# Reshaping a minibinder for ribosome-binding factor A

A histidine marked the site on ribosome-binding factor A from Planctomycetota where a methionine-bearing helix met the β-strands. A helical minibinder of 91 residues was set against this surface. All structures and outcomes here were predicted by computer, and experiments might tell a different story.

Target sequence: MRRRSLQIASNIQRELQNRLARGLSDPRIKGLITVTRVELSDDLKHAKAFISVMPDQHAKLTMHGLTSATGKLRREVMDRIHIKEMPTLRFVYDEGHKAQMEVMALLEKDRQQREERQPSDAEDPEA

Starting binder: GDSIDEKARQLIRRFKTNHDEFDSLKKFIEALASKMDDISAEQLYQQMRSVAYAAARQAIENGDDGEEVRSAVKEAMELFIKTLISYAENQ

Structure prediction before any mutation:
Amino acid sequence: MRRRSLQIASNIQRELQNRLARGLSDPRIKGLITVTRVELSDDLKHAKAFISVMPDQHAKLTMHGLTSATGKLRREVMDRIHIKEMPTLRFVYDEGHKAQMEVMALLEKDRQQREERQPSDAEDPEA
Amino acid sequence: GDSIDEKARQLIRRFKTNHDEFDSLKKFIEALASKMDDISAEQLYQQMRSVAYAAARQAIENGDDGEEVRSAVKEAMELFIKTLISYAENQ
């Protein structure tokens, strides 16, 4: 049971990401859109797709556009994964992913500043 | 298509625990970022690392063993790279 739920969630994530990569006509949908994970309810009837949008300035309108396109996207994913009952689909902005990205960016900026102050510490002072 | 999938698999297969393979992937990301007006190479690196971390965390939380965790990370990174190539081609 748990393995089946994980497999379905993985399949939804993959096919949803593939579909989003081709783009949508709604002008609100912009930026690099990543499906960071899919959570499937225990009864397999409800799927929550977590979304990251880059750059962040496009996030709010993109989430509105994705929400408007939910029915279309659900149908297209259903056609690709060949299950009898496709879960409902809901898009959620991935707040945890955004926070992690901000922390990783700060750590990378700190690392670059240290390397600029001490480039002689490395025989190959690459970025 | 198949060419994009092969490029993604090649890059992930080179990805190990050492930085030599990370440097190759980094250079590939820089080339893709040059085709993008609104996303920097640094942002793409951080997104890729975050996608990999998120996949590992989810697999661990689901009780997957080490091989299953590694497989989940590889699949997530391949999908991200494929998405990135497609996005860059549409710029």

Each step applied several swaps to the template, the best design so far, and was judged against it. Residues belong to the binder unless marked as the target's.

## Helices 3 and 4 across the site

Step 1 put tyrosine in place of Gln43, which lay against target Met54, and aspartate in place of Ser50, which hydrogen-bonded to target His97 and touched Met101. The variant scored far below the template. No reliable binding arrangement emerged; burying a charge beside a methionine may have contributed.

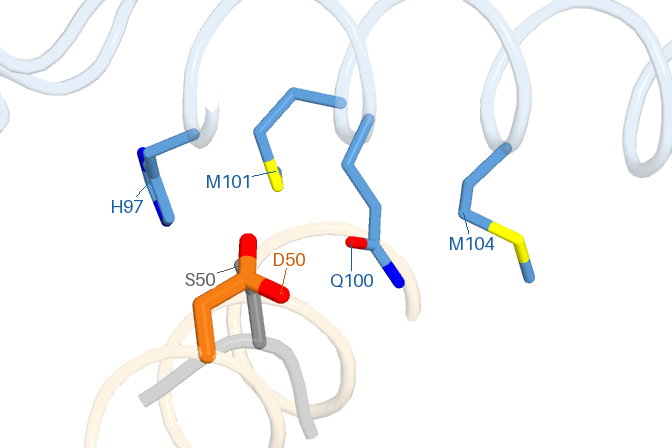
Aspartate in place of Ser50 near target His97 and Met101, with the old side chain gray, the new one orange and target residues blue. The close-ups each come from a single predicted structure, whose polar contacts are dashed; only those that persist from model to model count as bonds in the text.

Step 2 tried lysine in place of Glu68, which had no steady partner, and glutamine in place of Tyr87, which rested on target Gly31 and Leu32. Affinity was expected to fall sharply. The binder shifted, and Gln87 kept only target Leu32, suggesting that the broad ring had covered this patch better.

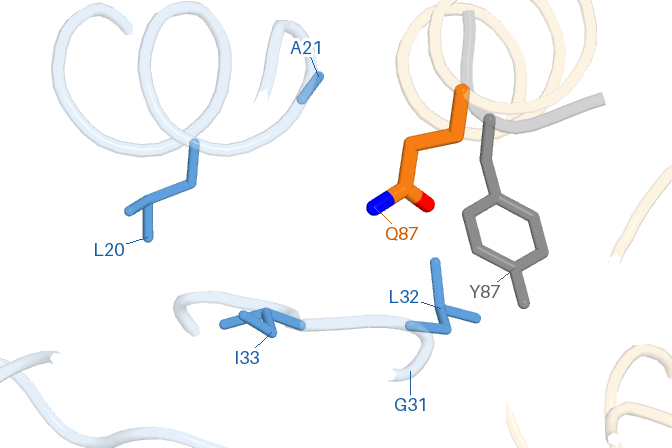
Glutamine in place of Tyr87, by target Gly31 and Leu32.

Step 3 brought arginine in place of Glu42, valine in place of Glu61, alanine in place of Glu68 and phenylalanine in place of Leu84. Glu42 had grazed target Glu108, Glu61 had a backbone hydrogen bond with target Arg2, Glu68 was free, and Leu84 touched target Leu32. This design was far inferior by the score. Its placement was too uncertain to reveal why.

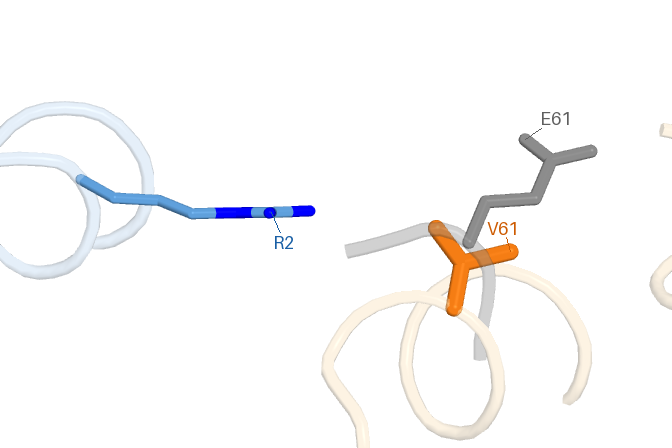
Valine in place of Glu61, overlaid on the template's pose near target Arg2.

Step 4 combined glycine in place of the unengaged Lys26, isoleucine in place of Gln47, arginine in place of Leu79 and, again, phenylalanine in place of Leu84. Gln47 had hydrogen-bonded to target Thr34, Ser52 and His97, while Leu79 lay along target Arg14 and Gln17. The result scored far lower, without a dependable pose. Isoleucine's side chain cannot form hydrogen bonds, so it probably left that polar cluster unsatisfied.

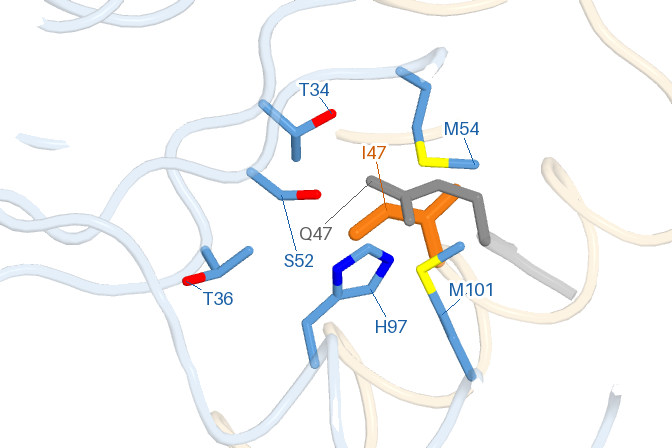
Isoleucine in place of Gln47, among target Thr34, Ser52 and His97.

## The loop and the rim near target Leu32

Step 5 placed glutamate in place of both Asp38 and Arg49, aspartate in place of Glu61 and isoleucine in place of Tyr87. The old residues had met target Pro55, Met104, Arg2 and the Gly31–Leu32 pair, respectively. The swaps were expected to reduce affinity. Glu38 found a hydrogen bond to target His58 and Glu49 kept Met104, but Asp61 lost its partner and Ile87 reached only Leu32. Those losses apparently outweighed the gains.

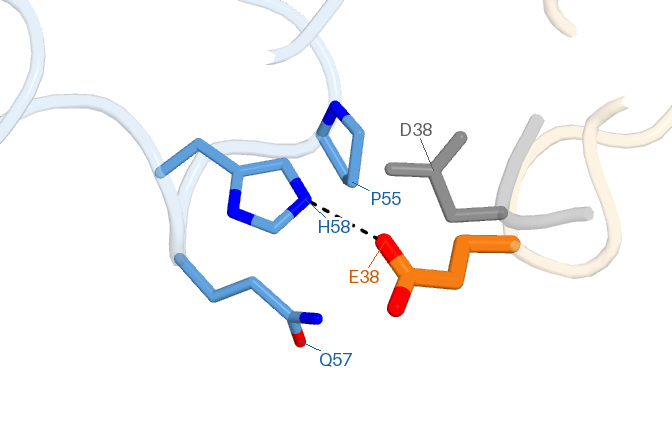
Glutamate in place of Asp38 near target Pro55 and His58, with the old binder overlaid on the new pose.

In step 6 came valine in place of Ile39, which nestled against target Leu32, Met54 and Pro55, and histidine in place of Leu79, the neighbour of target Arg14 and Gln17. The pair scored far below the template. No convincing complex formed in the model, perhaps because both swaps reduced aliphatic surface.

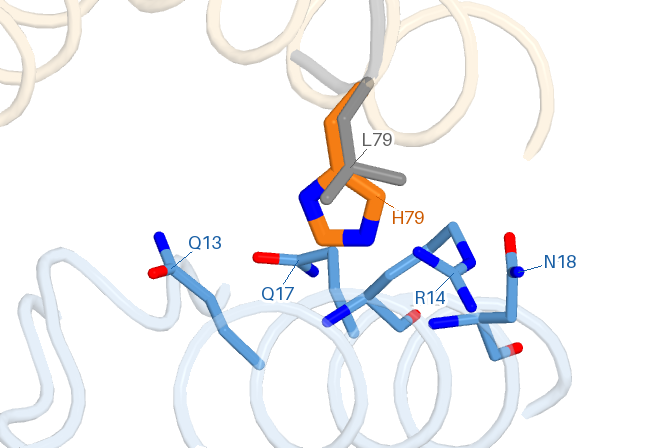
Histidine in place of Leu79, overlaid on the template's pose by target Arg14 and Gln17.

Step 7 used isoleucine in place of Gln43, beside target Met54, and lysine in place of Leu84, beside target Leu32. A large drop in affinity was predicted. The pose was unresolved, though a charge next to leucine was one plausible cost.

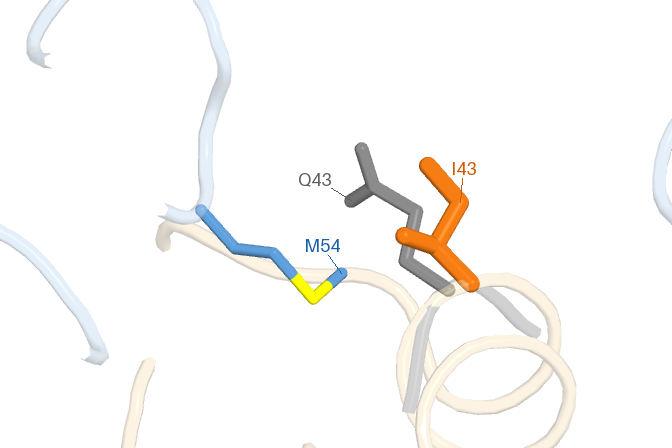
Isoleucine in place of Gln43, overlaid on the template's pose by target Met54.

Step 8 introduced asparagine in place of Glu42, aspartate in place of Gln58, glutamine in place of Asp64 and leucine in place of Thr83. The first three had barely reached the target, whereas Thr83 hydrogen-bonded to its Gln17. The variant was inferior by the score. Leu83 touched target Ala21, Leu32 and Thr34, but the binder moved and Ile39 left target Leu32. The new packing may simply have displaced the old.

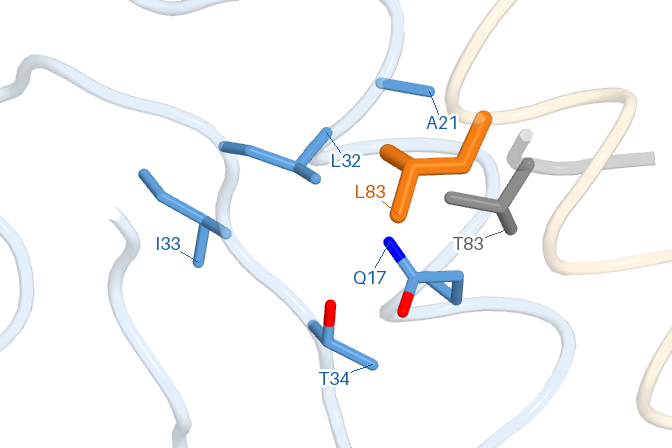
Leucine in place of Thr83, among target Gln17, Ala21, Leu32 and Thr34.

## The target's His97 helix and nearby strands

Step 9 set tyrosine in place of Arg9, methionine in place of Lys16, tyrosine in place of Ser50 and histidine in place of Asn62. Arg9 and Lys16 had no steady contacts, Ser50 met target His97 and Met101, and Asn62 met target Arg2 and Leu6. The design scored far above the template and replaced it.

Tyr50 spread across target Thr36, His97, Gln100 and Met101 and hydrogen-bonded to target Asp94. Tyr9 engaged target Leu107 and Glu108, His62 kept the old neighbours, and Met16 remained free. A ring tipped with a hydroxyl seemed well suited to the partly polar surface around position 50, although its share of the gain was not isolated.

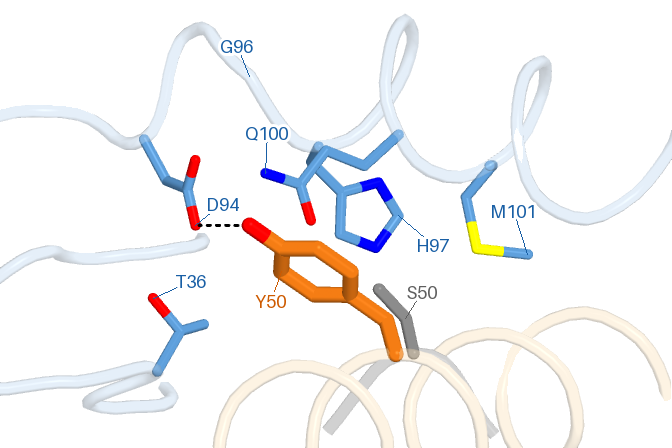
Tyrosine in place of Ser50 near target Thr36, Asp94 and His97, with the old binder overlaid on the new pose.

Step 10 tested arginine in place of both Tyr9 and Ile39, alanine in place of Leu44 and methionine in place of Leu79. Tyr9 had held target Leu107 and Glu108, Ile39 the patch around target Met54, and Leu79 target Arg14 and Gln17; Leu44 only brushed target Leu32. Predicted affinity fell steeply. In a shifted pose, Arg39 formed a salt bridge with target Asp56 and Ala44 met Met54, while Arg9 and Met79 lost contact. The bridge was presumably poor compensation for lost packing.

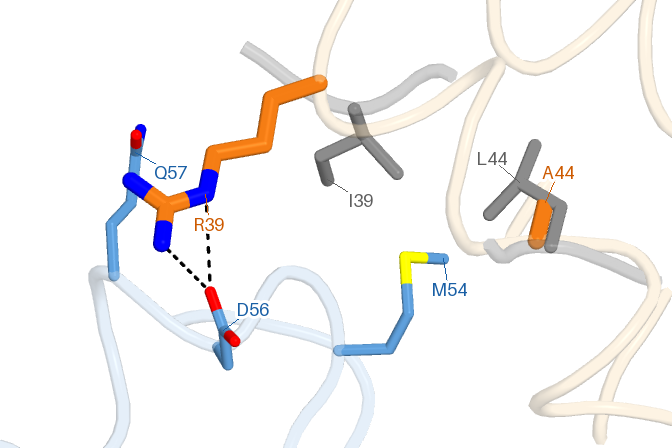
Arginine in place of Ile39 and alanine in place of Leu44 near target Met54 and Asp56, with the old binder overlaid on the new pose.

Step 11 paired histidine in place of Gln47, the partner of target Thr34, Ser52 and His97, with threonine in place of Tyr50, which reached target Thr36 and Asp94. It scored below the template. His47 lacked the bond to target Ser52, and Thr50 fell short of target Thr36 and Asp94, so either swap could have been responsible.

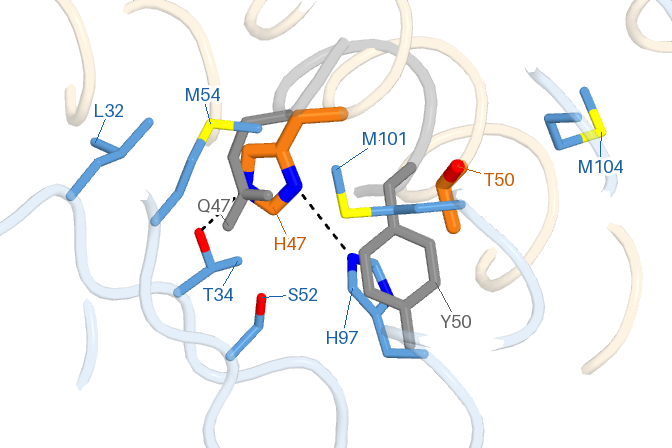
Threonine in place of Tyr50 and histidine in place of Gln47, near target Thr34, Ser52 and His97.

Step 12 gave histidine in place of Tyr9, on target Leu107 and Glu108, and leucine in place of Tyr53, on target Gln100 and Met104. The variant scored about level, and the template stayed. Neither new residue held the target, while Tyr50 and Val51 picked up contacts. Those two rings therefore seemed dispensable in this setting.

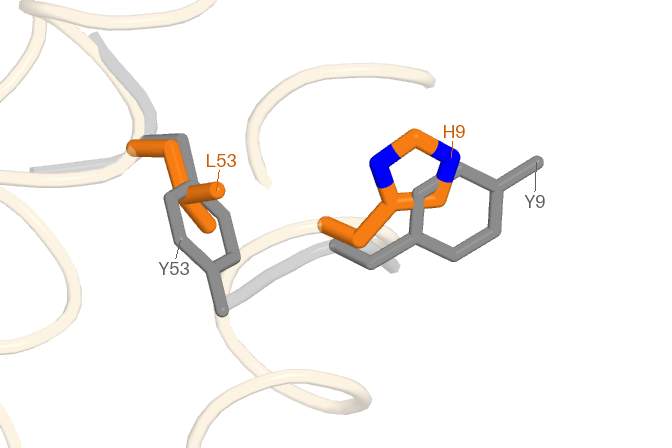
Histidine in place of Tyr9 and leucine in place of Tyr53, with the old binder overlaid on the new pose and no target residue close enough to draw.

Step 13 joined glutamate in place of Asp38, isoleucine in place of Tyr50, leucine in place of Arg70 and lysine in place of Thr83. Their predecessors had engaged target Pro55, the surface around Asp94 and His97, Glu126 and Gln17, respectively. The combination was far inferior by the score. It had no trustworthy pose, and losing Tyr50's reach was only one possible cause.

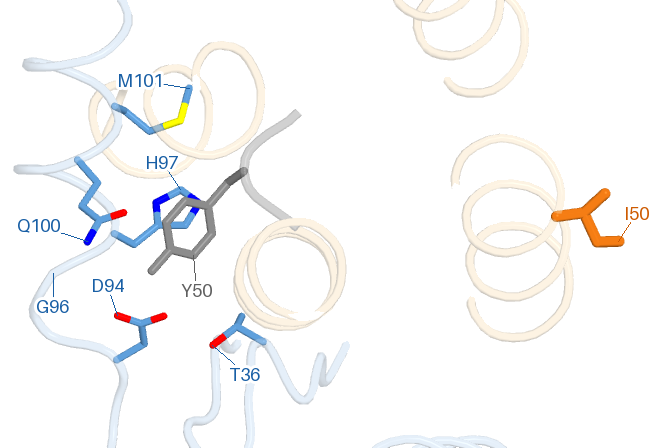
Isoleucine in place of Tyr50, overlaid on the template's pose near target Asp94 and His97.

Step 14 took lysine in place of Ile39, tryptophan in place of Arg49, alanine in place of Leu79 and methionine in place of Leu84. These positions had touched the target at Met54 and its neighbours, Met104, Arg14 and Gln17, and Leu32, in that order. Affinity was expected to drop greatly. The binder could not be placed with confidence, possibly because several nonpolar contacts were disturbed together.

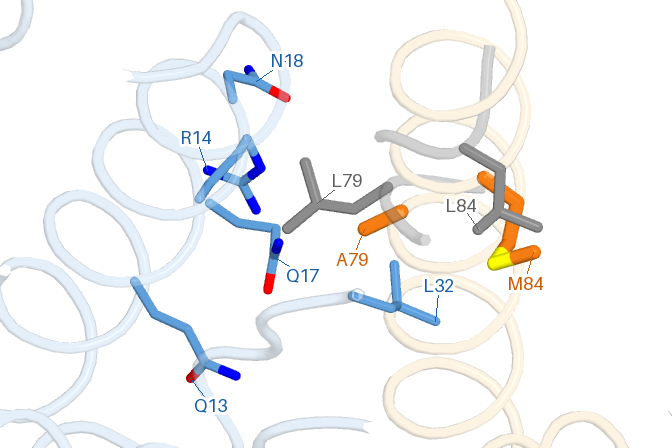
Alanine in place of Leu79 and methionine in place of Leu84, by target Arg14, Gln17 and Leu32.

## The methionine face and the polar cluster

Step 15 put leucine in place of Gln46, which touched target Met101, and isoleucine in place of Arg49, which touched target Met104. The swaps were expected to enhance affinity, and the variant became the template. Leu46 covered target Met101, Met104 and Ala105, and Ile49 kept Met104. Elsewhere, Tyr9 moved to target Gln100 and Val103, and Arg13 paired with target Asp110. Hydrocarbon side chains probably matched the greasy methionines better than polar ones had.

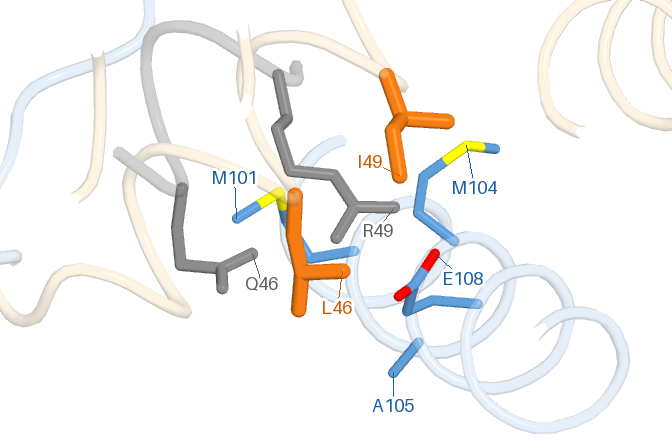
Leucine in place of Gln46 and isoleucine in place of Arg49, against target Met101, Met104 and Ala105.

Step 16 tried serine in place of Met16, by then resting on target Leu107, Glu108 and Arg111, and tyrosine in place of Gln47, still bonded to target Thr34, Ser52 and His97. The design scored far below the template. Ser16 lost contact, and Tyr47 bonded to target Thr34 and Ser52 but not His97. The binder shifted, perhaps to accommodate the ring.

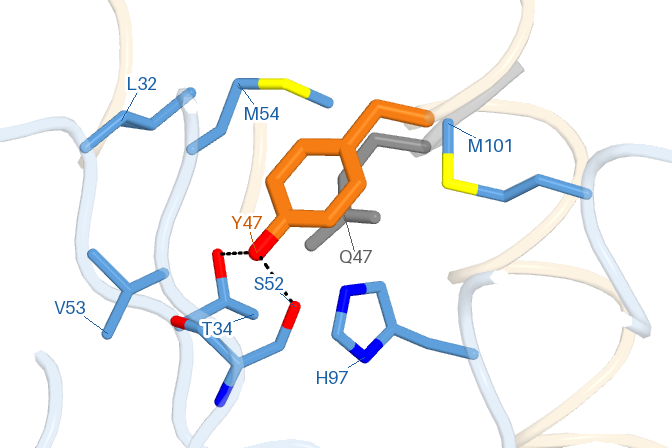
Tyrosine in place of Gln47, near target Thr34, Ser52 and Met54.

Step 17 had glutamate in place of Gln47, within that same cluster, and alanine in place of Ser86, which only grazed target Ala21. It was superior by the score and was carried forward. Glu47 preserved the bonds to target Thr34, Ser52 and His97, and Ala86 remained marginal. His19 gained target Arg111, while Ile39 and Leu84 left target Leu32. Glutamate has glutamine's shape, and its charge may have strengthened the hydrogen bonds, though the contacts alone did not establish this.

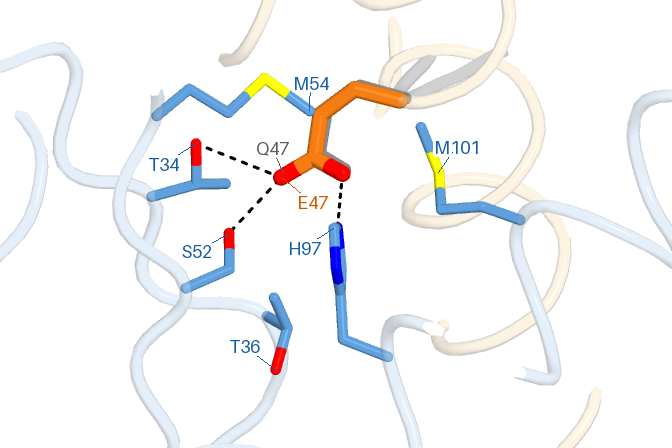
Glutamate in place of Gln47, among target Thr34, Ser52 and His97.

Step 18 involved methionine in place of Lys26, by then salt-bridged to target Glu108, and glutamate in place of Leu46, on target Met101, Met104 and Ala105. A large loss of affinity was predicted. The pose changed, Met26 had no partner, and Glu46 barely reached the target. Both the broken bridge and a charge facing methionines were likely costs.

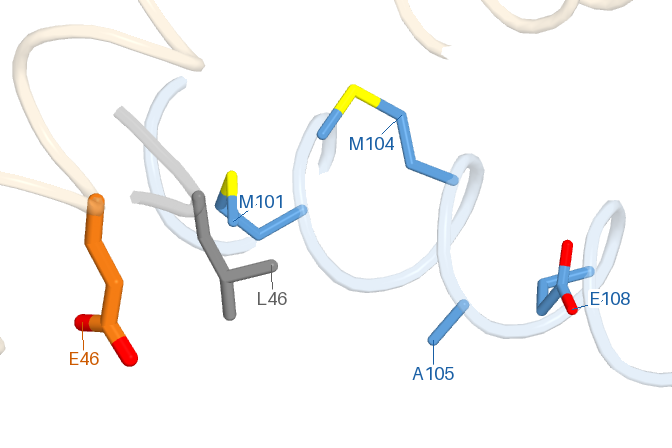
Glutamate in place of Leu46, by target Met101, Met104 and Ala105.

Step 19 brought histidine in place of Arg14, phenylalanine in place of Glu47, serine in place of Tyr53 and asparagine in place of Glu75. The old residues had met target Glu126, the polar cluster, target Met104 and target Arg14, respectively. The variant scored far lower. Phe47 filled the cluster without hydrogen bonding, and the other new residues made no steady contact. Packing alone seemed insufficient at position 47.

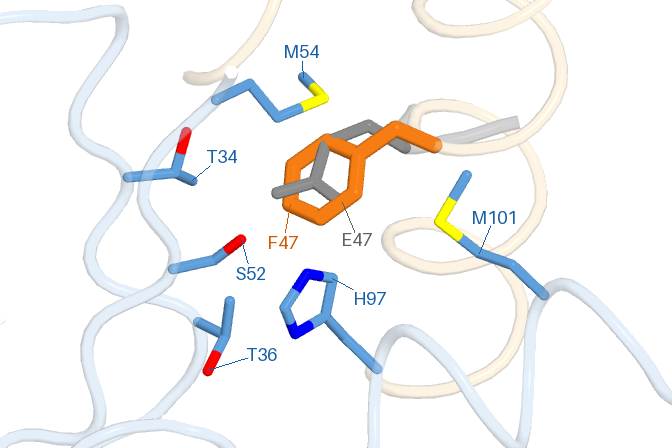
Phenylalanine in place of Glu47, among target Thr34, Ser52 and His97.

## The complete interface

The best design came from step 17 and also carried the swaps of steps 9 and 15. It scored far above the starting binder, with a confidently predicted interface.

Final binder: GDSIDEKAYQLIRRFMTNHDEFDSLKKFIEALASKMDDISAEQLYLEMIYVAYAAARQAIEHGDDGEEVRSAVKEAMELFIKTLIAYAENQ

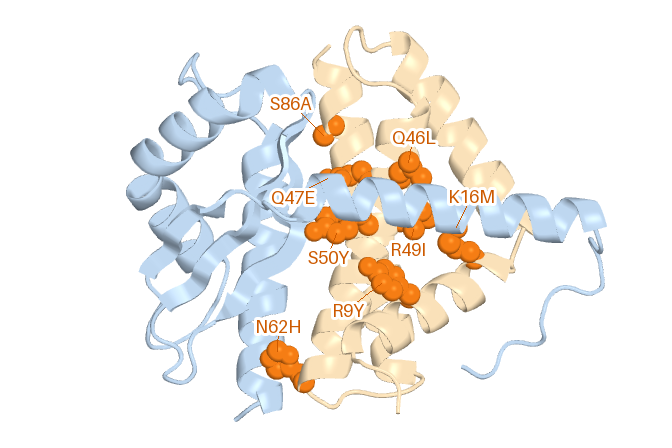
The final complex, with the target pale blue, the binder pale orange and the side chains changed from the start as orange spheres.

Because swaps always came in groups, the lessons were inferences. The predictions favored a binder centred on helix 3, with glutamate or glutamine at position 47 to hydrogen-bond with target Thr34, Ser52 and His97. They favored tyrosine at 50, reaching target Asp94, and aliphatic residues at 46 and 49 over the target's Met101 and Met104. Around this core, they favored keeping Ile39 by target Met54 and Pro55, Leu79 along target Arg14 and Gln17, and Tyr87 over target Gly31 and Leu32. Salt bridges from Lys26 and Glu75, to target Glu108 and Arg14, lined the rim.

The choices to avoid, by these predictions, were rings or purely nonpolar side chains at 47, smaller replacements for Tyr50, and charges at 39 or 46, where the target offered mainly nonpolar surface.